# Side-chain replacements in a minibinder for an OmpR family regulator

The target was a DNA-binding response regulator of the OmpR family, from Alphaproteobacteria.

Target sequence: MASNQRILLVEDDVLIGMMLADMFDALDLPEPAQATSNEEALALIAAEPLAGALVDINLGDEKGWPVADALAAKNIPFAFTSGGGDVIPPAHAHRKLITKPFRISDIEAALEEFGV

Starting minibinder: PPEFRSLALYHREYARQGHIEEFYSLLLKMQKKLEPMVAKGDKAAEMYLAHVNFFISKSEEVIKANQ

All structures and binding effects here were predicted from computer-generated interfaces, not measured.

## p.Glu3Asp

One would expect p.Glu3Asp to bind about as tightly as the starting sequence, which remained the working design. In the binder's first helix, Glu3 had rested against target Leu15. The shorter aspartate lost that contact and sat near the like charge of target Asp13, apparently at little cost.

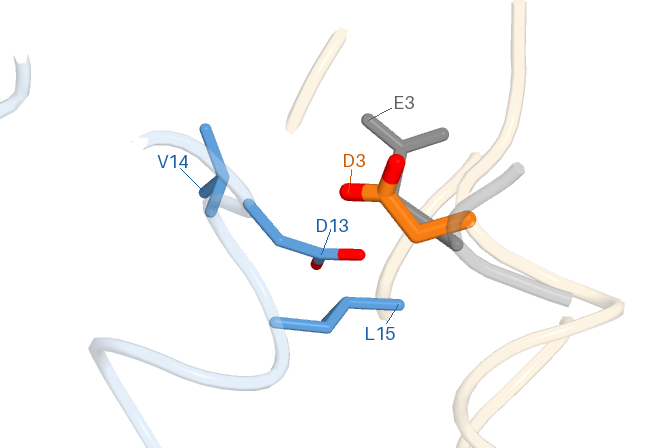
The p.Glu3Asp site, with the old side chain in gray, the new one in orange, and target Asp13, Val14 and Leu15 in blue. Here and below, any dashes link polar atoms that lie close in one sampled model; only those that persist from model to model count as bonds in the text.

## p.Leu34Pro

Relative to the working design, p.Leu34Pro seemed to strongly disfavor the modelled complex. Leu34, in the binder's second helix, had touched target Met18, and the mutant could not be placed reliably. Proline lacks the backbone hydrogen that helices rely on, so it may have distorted this one.

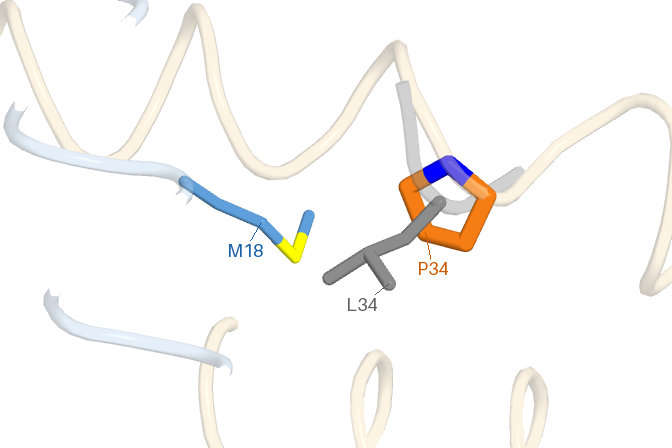
The p.Leu34Pro site beside target Met18.

## p.Leu9Val

Per the model, p.Leu9Val probably did not alter affinity, and it was not kept. Leu9 in the binder's first helix only grazed target Pro101. Valine made fuller contact with that ring, without evident benefit.

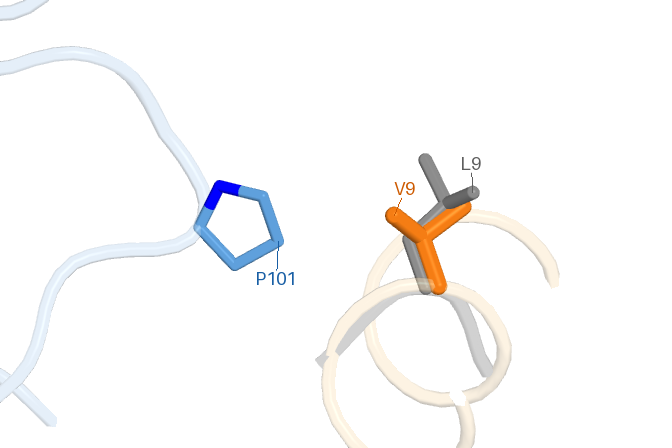
The p.Leu9Val site beside target Pro101.

## p.Gln17Phe/p.His19Ile

When p.Gln17Phe/p.His19Ile was introduced, the predicted complex was far weaker. Binder Gln17 had brushed target Arg103, while phenylalanine found no lasting partner. In the second helix, isoleucine still touched that arginine but could not reproduce the hydrogen bond of binder His19, and binder Glu22 lost its salt bridge to it. Those polar losses plausibly mattered, though neither replacement was tested alone.

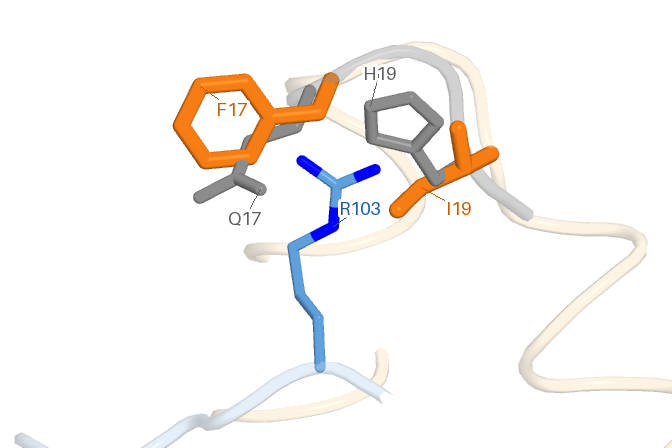
The p.Gln17Phe/p.His19Ile sites with target Arg103.

## p.Leu26Gln/p.Met30Lys

The p.Leu26Gln/p.Met30Lys mutant was predicted to show much weaker binding than the working design. From the binder's second helix, Leu26 had nestled among target Met19, Asp22, Met23 and Ile104, while binder Met30 covered target Leu15, Met18 and Met19. No dependable arrangement emerged for the mutant, perhaps because polar groups suited this largely greasy surface poorly.

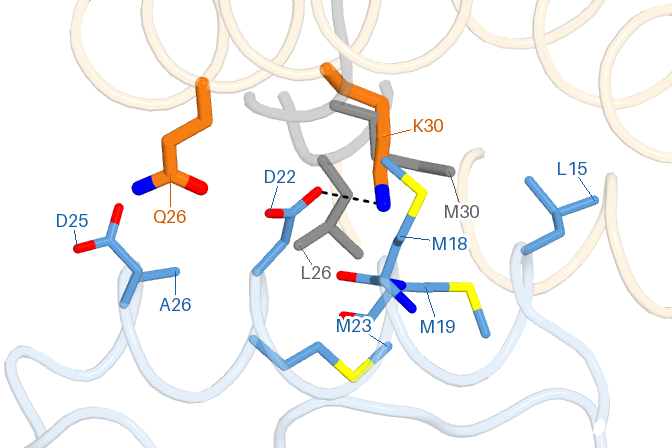
The p.Leu26Gln/p.Met30Lys sites with target residues including Leu15, Met18, Met19, Asp22 and Met23.

## p.Lys29Met

Our calculations indicated that p.Lys29Met favored complex formation, and it entered the working design. Lys29, in the binder's second helix, had touched target Asp22 and Ala26 and formed a salt bridge with target Asp25. Methionine simply lay against both aspartates. The contacts alone did not explain the gain, although exposed salt bridges often contribute little.

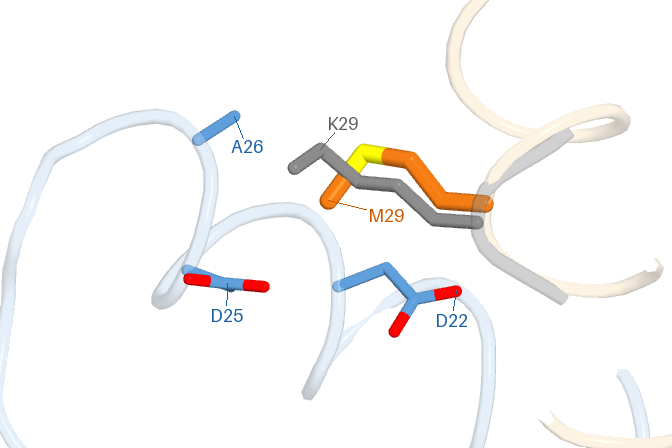
The p.Lys29Met site with target Asp22, Asp25 and Ala26.

## p.Met30Lys

One would expect p.Met30Lys to bind far more weakly than the updated working design. Lysine kept the contact with target Met18 and formed a salt bridge with target Asp22, but let go of target Leu15 and Met19. Neighboring contacts shifted too, with binder Lys33 gaining a bridge to target Asp25. The new charge pairs apparently could not repay the lost hydrophobic cover.

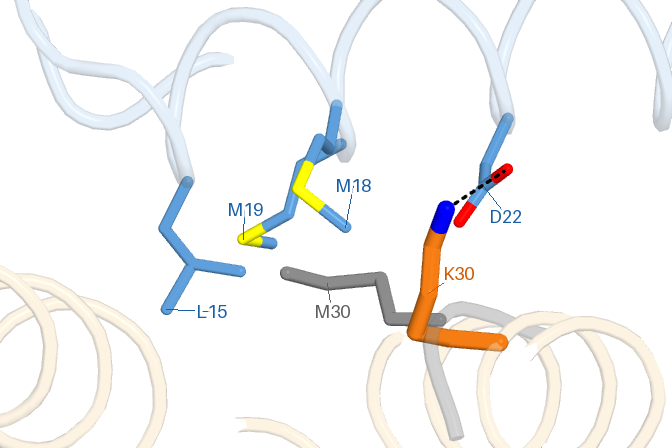
The p.Met30Lys site with target Leu15, Met18, Met19 and Asp22.

## p.Leu34Tyr

Relative to the working design, p.Leu34Tyr seemed to disfavor binding in the model. Tyrosine preserved leucine's contact with target Met18 and also reached target Leu15, while binder Lys33 picked up that same methionine. These added contacts left the setback unexplained.

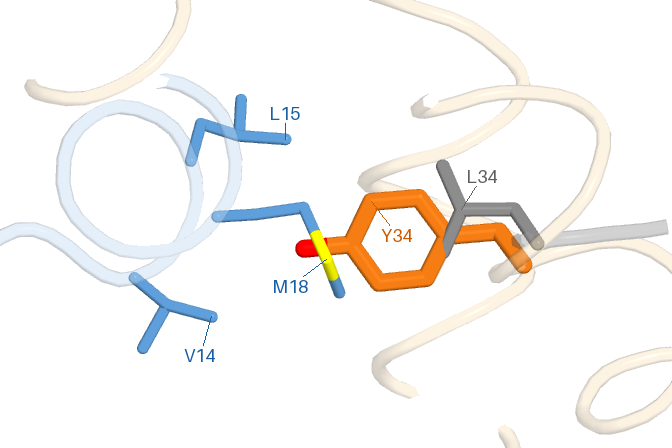
The p.Leu34Tyr site with target Val14, Leu15 and Met18.

## p.Pro2Lys

Per the model, p.Pro2Lys probably boosted affinity, and it was carried forward with p.Lys29Met. At the start of the binder's first helix, proline had only skimmed target Asp13. Lysine settled against that residue and formed a salt bridge with target Asp12, suggesting that a long, positive side chain suited this acidic loop.

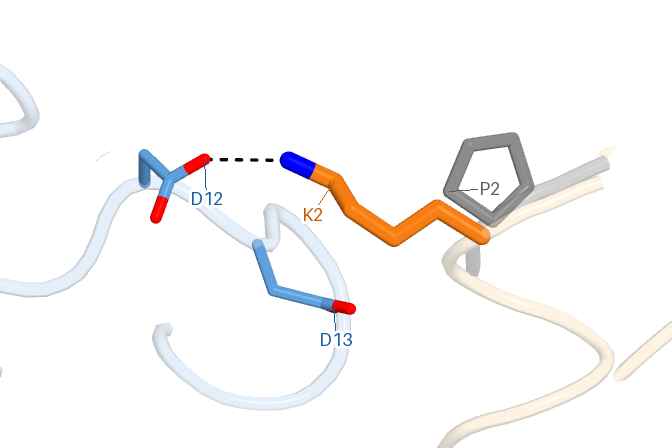
The p.Pro2Lys site with target Asp12 and Asp13.

## p.Lys2Tyr/p.Tyr14Gln

With p.Lys2Tyr/p.Tyr14Gln introduced, the computed complex was much weaker. Binder Tyr2 made no stable contact, forfeiting the bridge to target Asp12. Further along the first helix, binder Tyr14 had hydrogen-bonded to the backbone of target Phe102 and leaned on target Arg103, whereas glutamine hardly reached either. Either loss could have contributed.

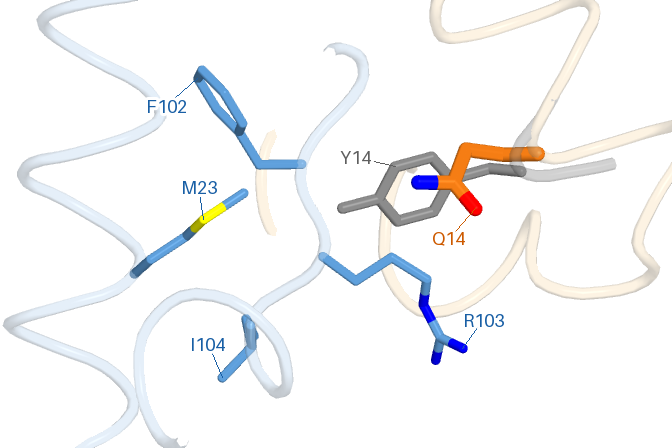
The p.Tyr14Gln site with target Met23, Phe102, Arg103 and Ile104.

## p.Lys2Gln

The p.Lys2Gln mutant was expected to show weaker binding than the working design. Glutamine lost the salt bridge to target Asp12 and scarcely met target Asp13. Since glutamine is also flexible and polar, the result pointed to lysine's charge as the useful feature.

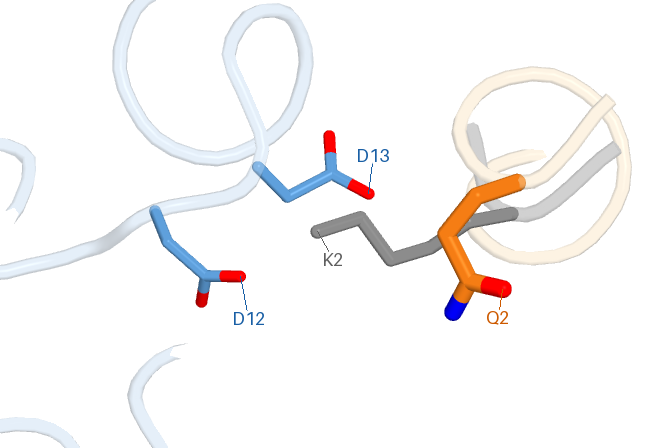
The p.Lys2Gln site with target Asp12 and Asp13.

## p.Leu26Val

Our calculations indicated that p.Leu26Val strongly disfavored complex formation. Valine retained target Met19 but lost leucine's contacts with target Asp22, Met23 and Ile104. Being hydrophobic was apparently not enough here: the shorter side chain seemed unable to fill the site.

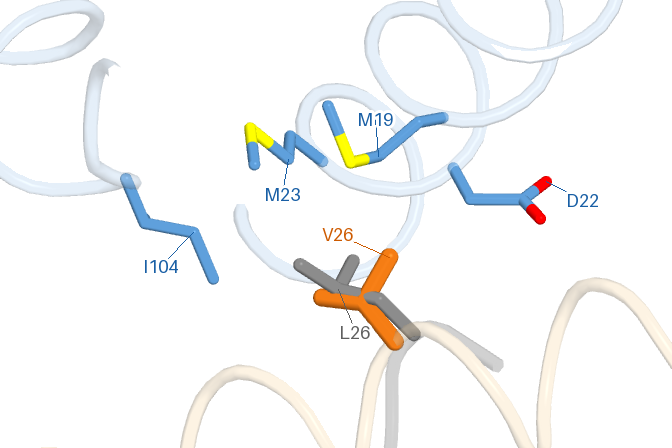
The p.Leu26Val site with target Met19, Asp22, Met23 and Ile104.

## p.Leu9Tyr/p.Lys33Asn

One would expect p.Leu9Tyr/p.Lys33Asn to bind much more weakly than the working design. Binder Tyr9 met target Pro101 more fully than leucine had. In the second helix, binder Asn33 traded lysine's salt bridge with target Asp22 for a hydrogen bond, and both it and binder Met30 lost touch with target Met18. The missing charge and reach were plausible causes, but the tyrosine could not be ruled out.

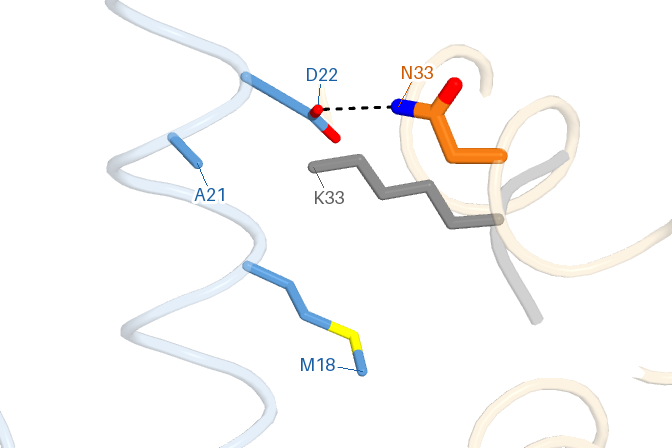
The p.Lys33Asn site with target Met18, Ala21 and Asp22.

## p.Ser6Met/p.Tyr10Gln

Relative to the working design, p.Ser6Met/p.Tyr10Gln seemed to sharply disfavor the predicted complex. In the first helix, binder Met6 kept target Ile16 and reached target Lys100, but gave up serine's hydrogen bond to target Asp13. Binder Tyr10 had spanned target Ile16, Met19, Pro101 and Phe102. Glutamine touched the proline and hydrogen-bonded to the phenylalanine's backbone, losing the other contacts. The effects of the two replacements could not be separated.

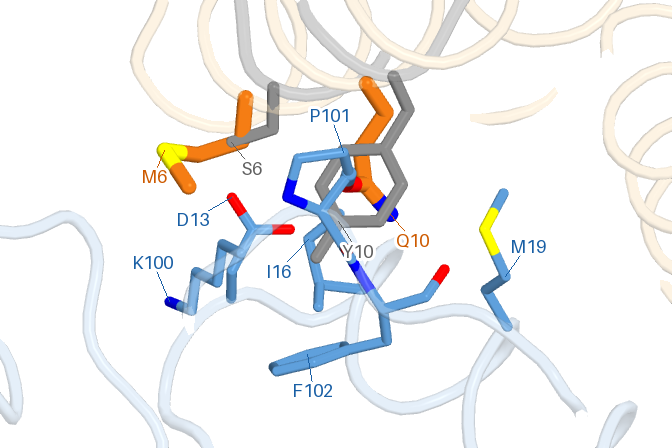
The p.Ser6Met/p.Tyr10Gln sites with target Asp13, Ile16, Met19, Lys100, Pro101 and Phe102.

## p.Tyr14Leu

Per the model, p.Tyr14Leu probably lowered affinity. Leucine touched target Pro101 instead of Arg103 and had no hydroxyl to offer the backbone of target Phe102. Binder Leu26 also slipped away from target Ile104. Tyrosine's length and polar tip may both have helped to hold this loop.

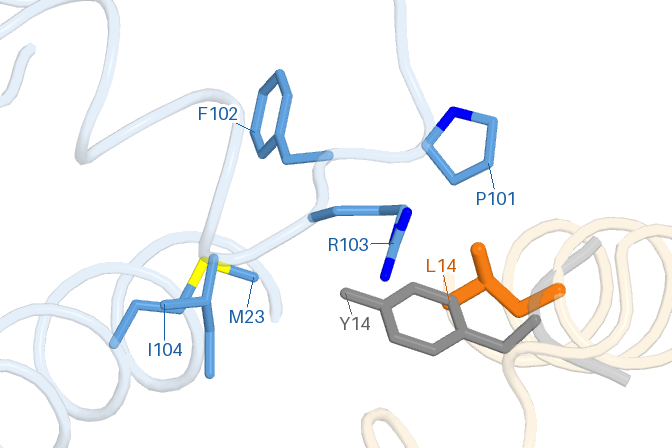
The p.Tyr14Leu site with target Met23, Pro101, Phe102, Arg103 and Ile104.

## p.Lys2His/p.Leu26Gln

When p.Lys2His/p.Leu26Gln was introduced, the modelled complex was far weaker, and its geometry was too uncertain to interpret. Mostly neutral histidine would be a poor substitute in the salt bridge to target Asp12, and glutamine would put an amide where leucine had met target Met19, Met23 and Ile104. Both may have hurt.

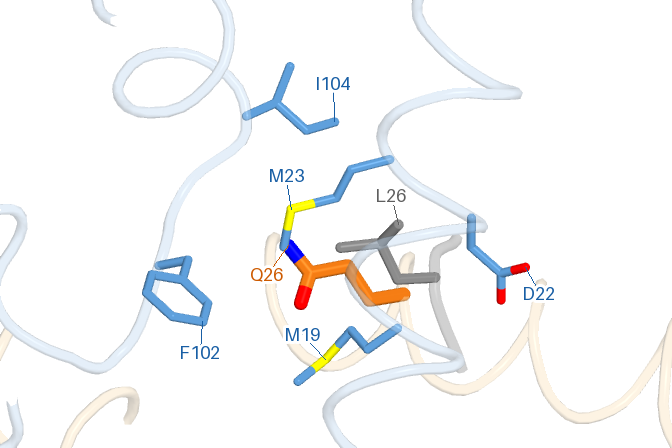
The p.Leu26Gln site with target Met19, Asp22, Met23, Phe102 and Ile104.

## p.Arg5Asp/p.His51Phe

The p.Arg5Asp/p.His51Phe mutant was predicted to show stronger binding than the working design, and both replacements were kept. Binder position 5, in the first helix, had no consistent target contact before or after. In the third helix, phenylalanine lay against target Leu15 as histidine had, perhaps making a better nonpolar partner. Binder Lys2 and Glu3 also gained packing against target Asp12 and Val14, respectively. Neither replacement could take the credit alone.

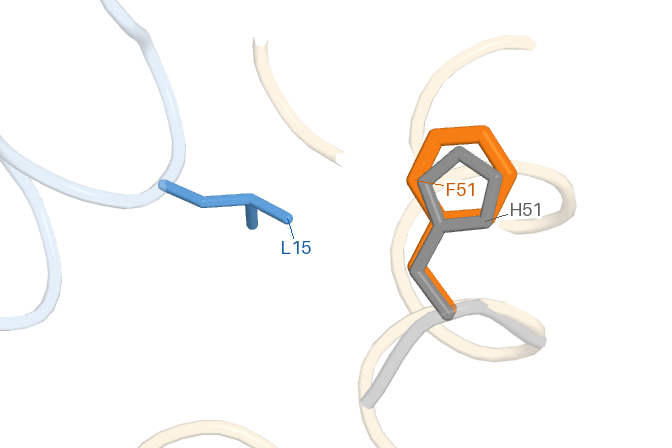
The p.His51Phe site beside target Leu15.

## p.Tyr10Ser

Our calculations indicated that p.Tyr10Ser strongly disfavored complex formation. Without the ring that had covered target Ile16, Met19, Pro101 and Phe102, the binder docked differently, with its Ser10 hydrogen-bonding to target Asp22 and Asp25. This suggested that the tyrosine helped set the binder's orientation.

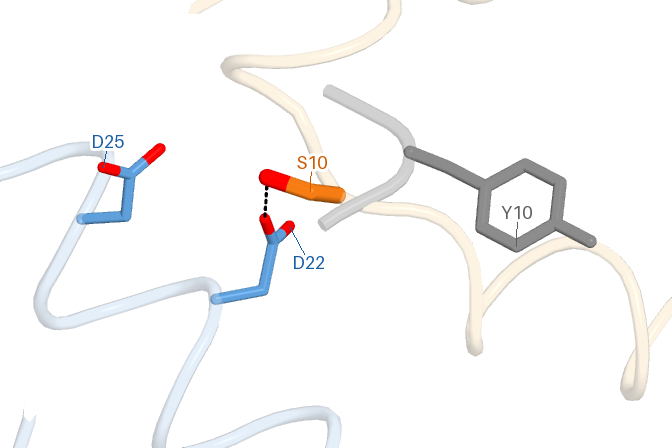
The p.Tyr10Ser site with target Asp22 and Asp25, showing the old binder superimposed on the new pose.

## The resulting design: p.Pro2Lys/p.Arg5Asp/p.Lys29Met/p.His51Phe

The best design overall combined these replacements. Its interface was modelled with confidence, and its predicted binding was far better than that of the starting minibinder.

Final sequence: PKEFDSLALYHREYARQGHIEEFYSLLLMMQKKLEPMVAKGDKAAEMYLAFVNFFISKSEEVIKANQ

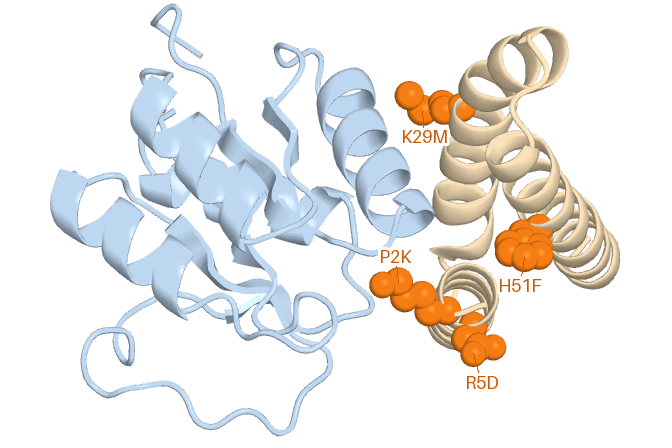
The whole final complex, with the target in pale blue, the binder in pale orange, and side chains that differ from the start as orange spheres.

## What this target wanted from a binder

The predictions favored generous hydrophobic cover over the target helix bearing Leu15, Ile16, Met18, Met19 and Met23. On the binder, that meant a large aromatic residue at position 10, leucine's reach at 26, methionine at 30 and leucine at 34. Methionine was also preferred to lysine at 29, while binder Phe51 and Asp5 were supported only as a pair.

Around that core, the predictions favored specific polar partners, most clearly binder Lys2 for target Asp12 and binder Tyr14 for the backbone of target Phe102. Paired replacements gave less direct support for keeping binder His19 and Glu22 on target Arg103, binder Lys33 on target Asp22, and binder Ser6 on target Asp13. Binder positions 3 and 9 tolerated conservative changes.

The calculations argued against shrinking binder positions 10 or 26, burying a charge at 30, neutralizing 2, giving up tyrosine at 14, or placing proline or tyrosine at 34. A new salt bridge accompanied a predicted gain at the rim, but not when it displaced hydrophobic contact at the center.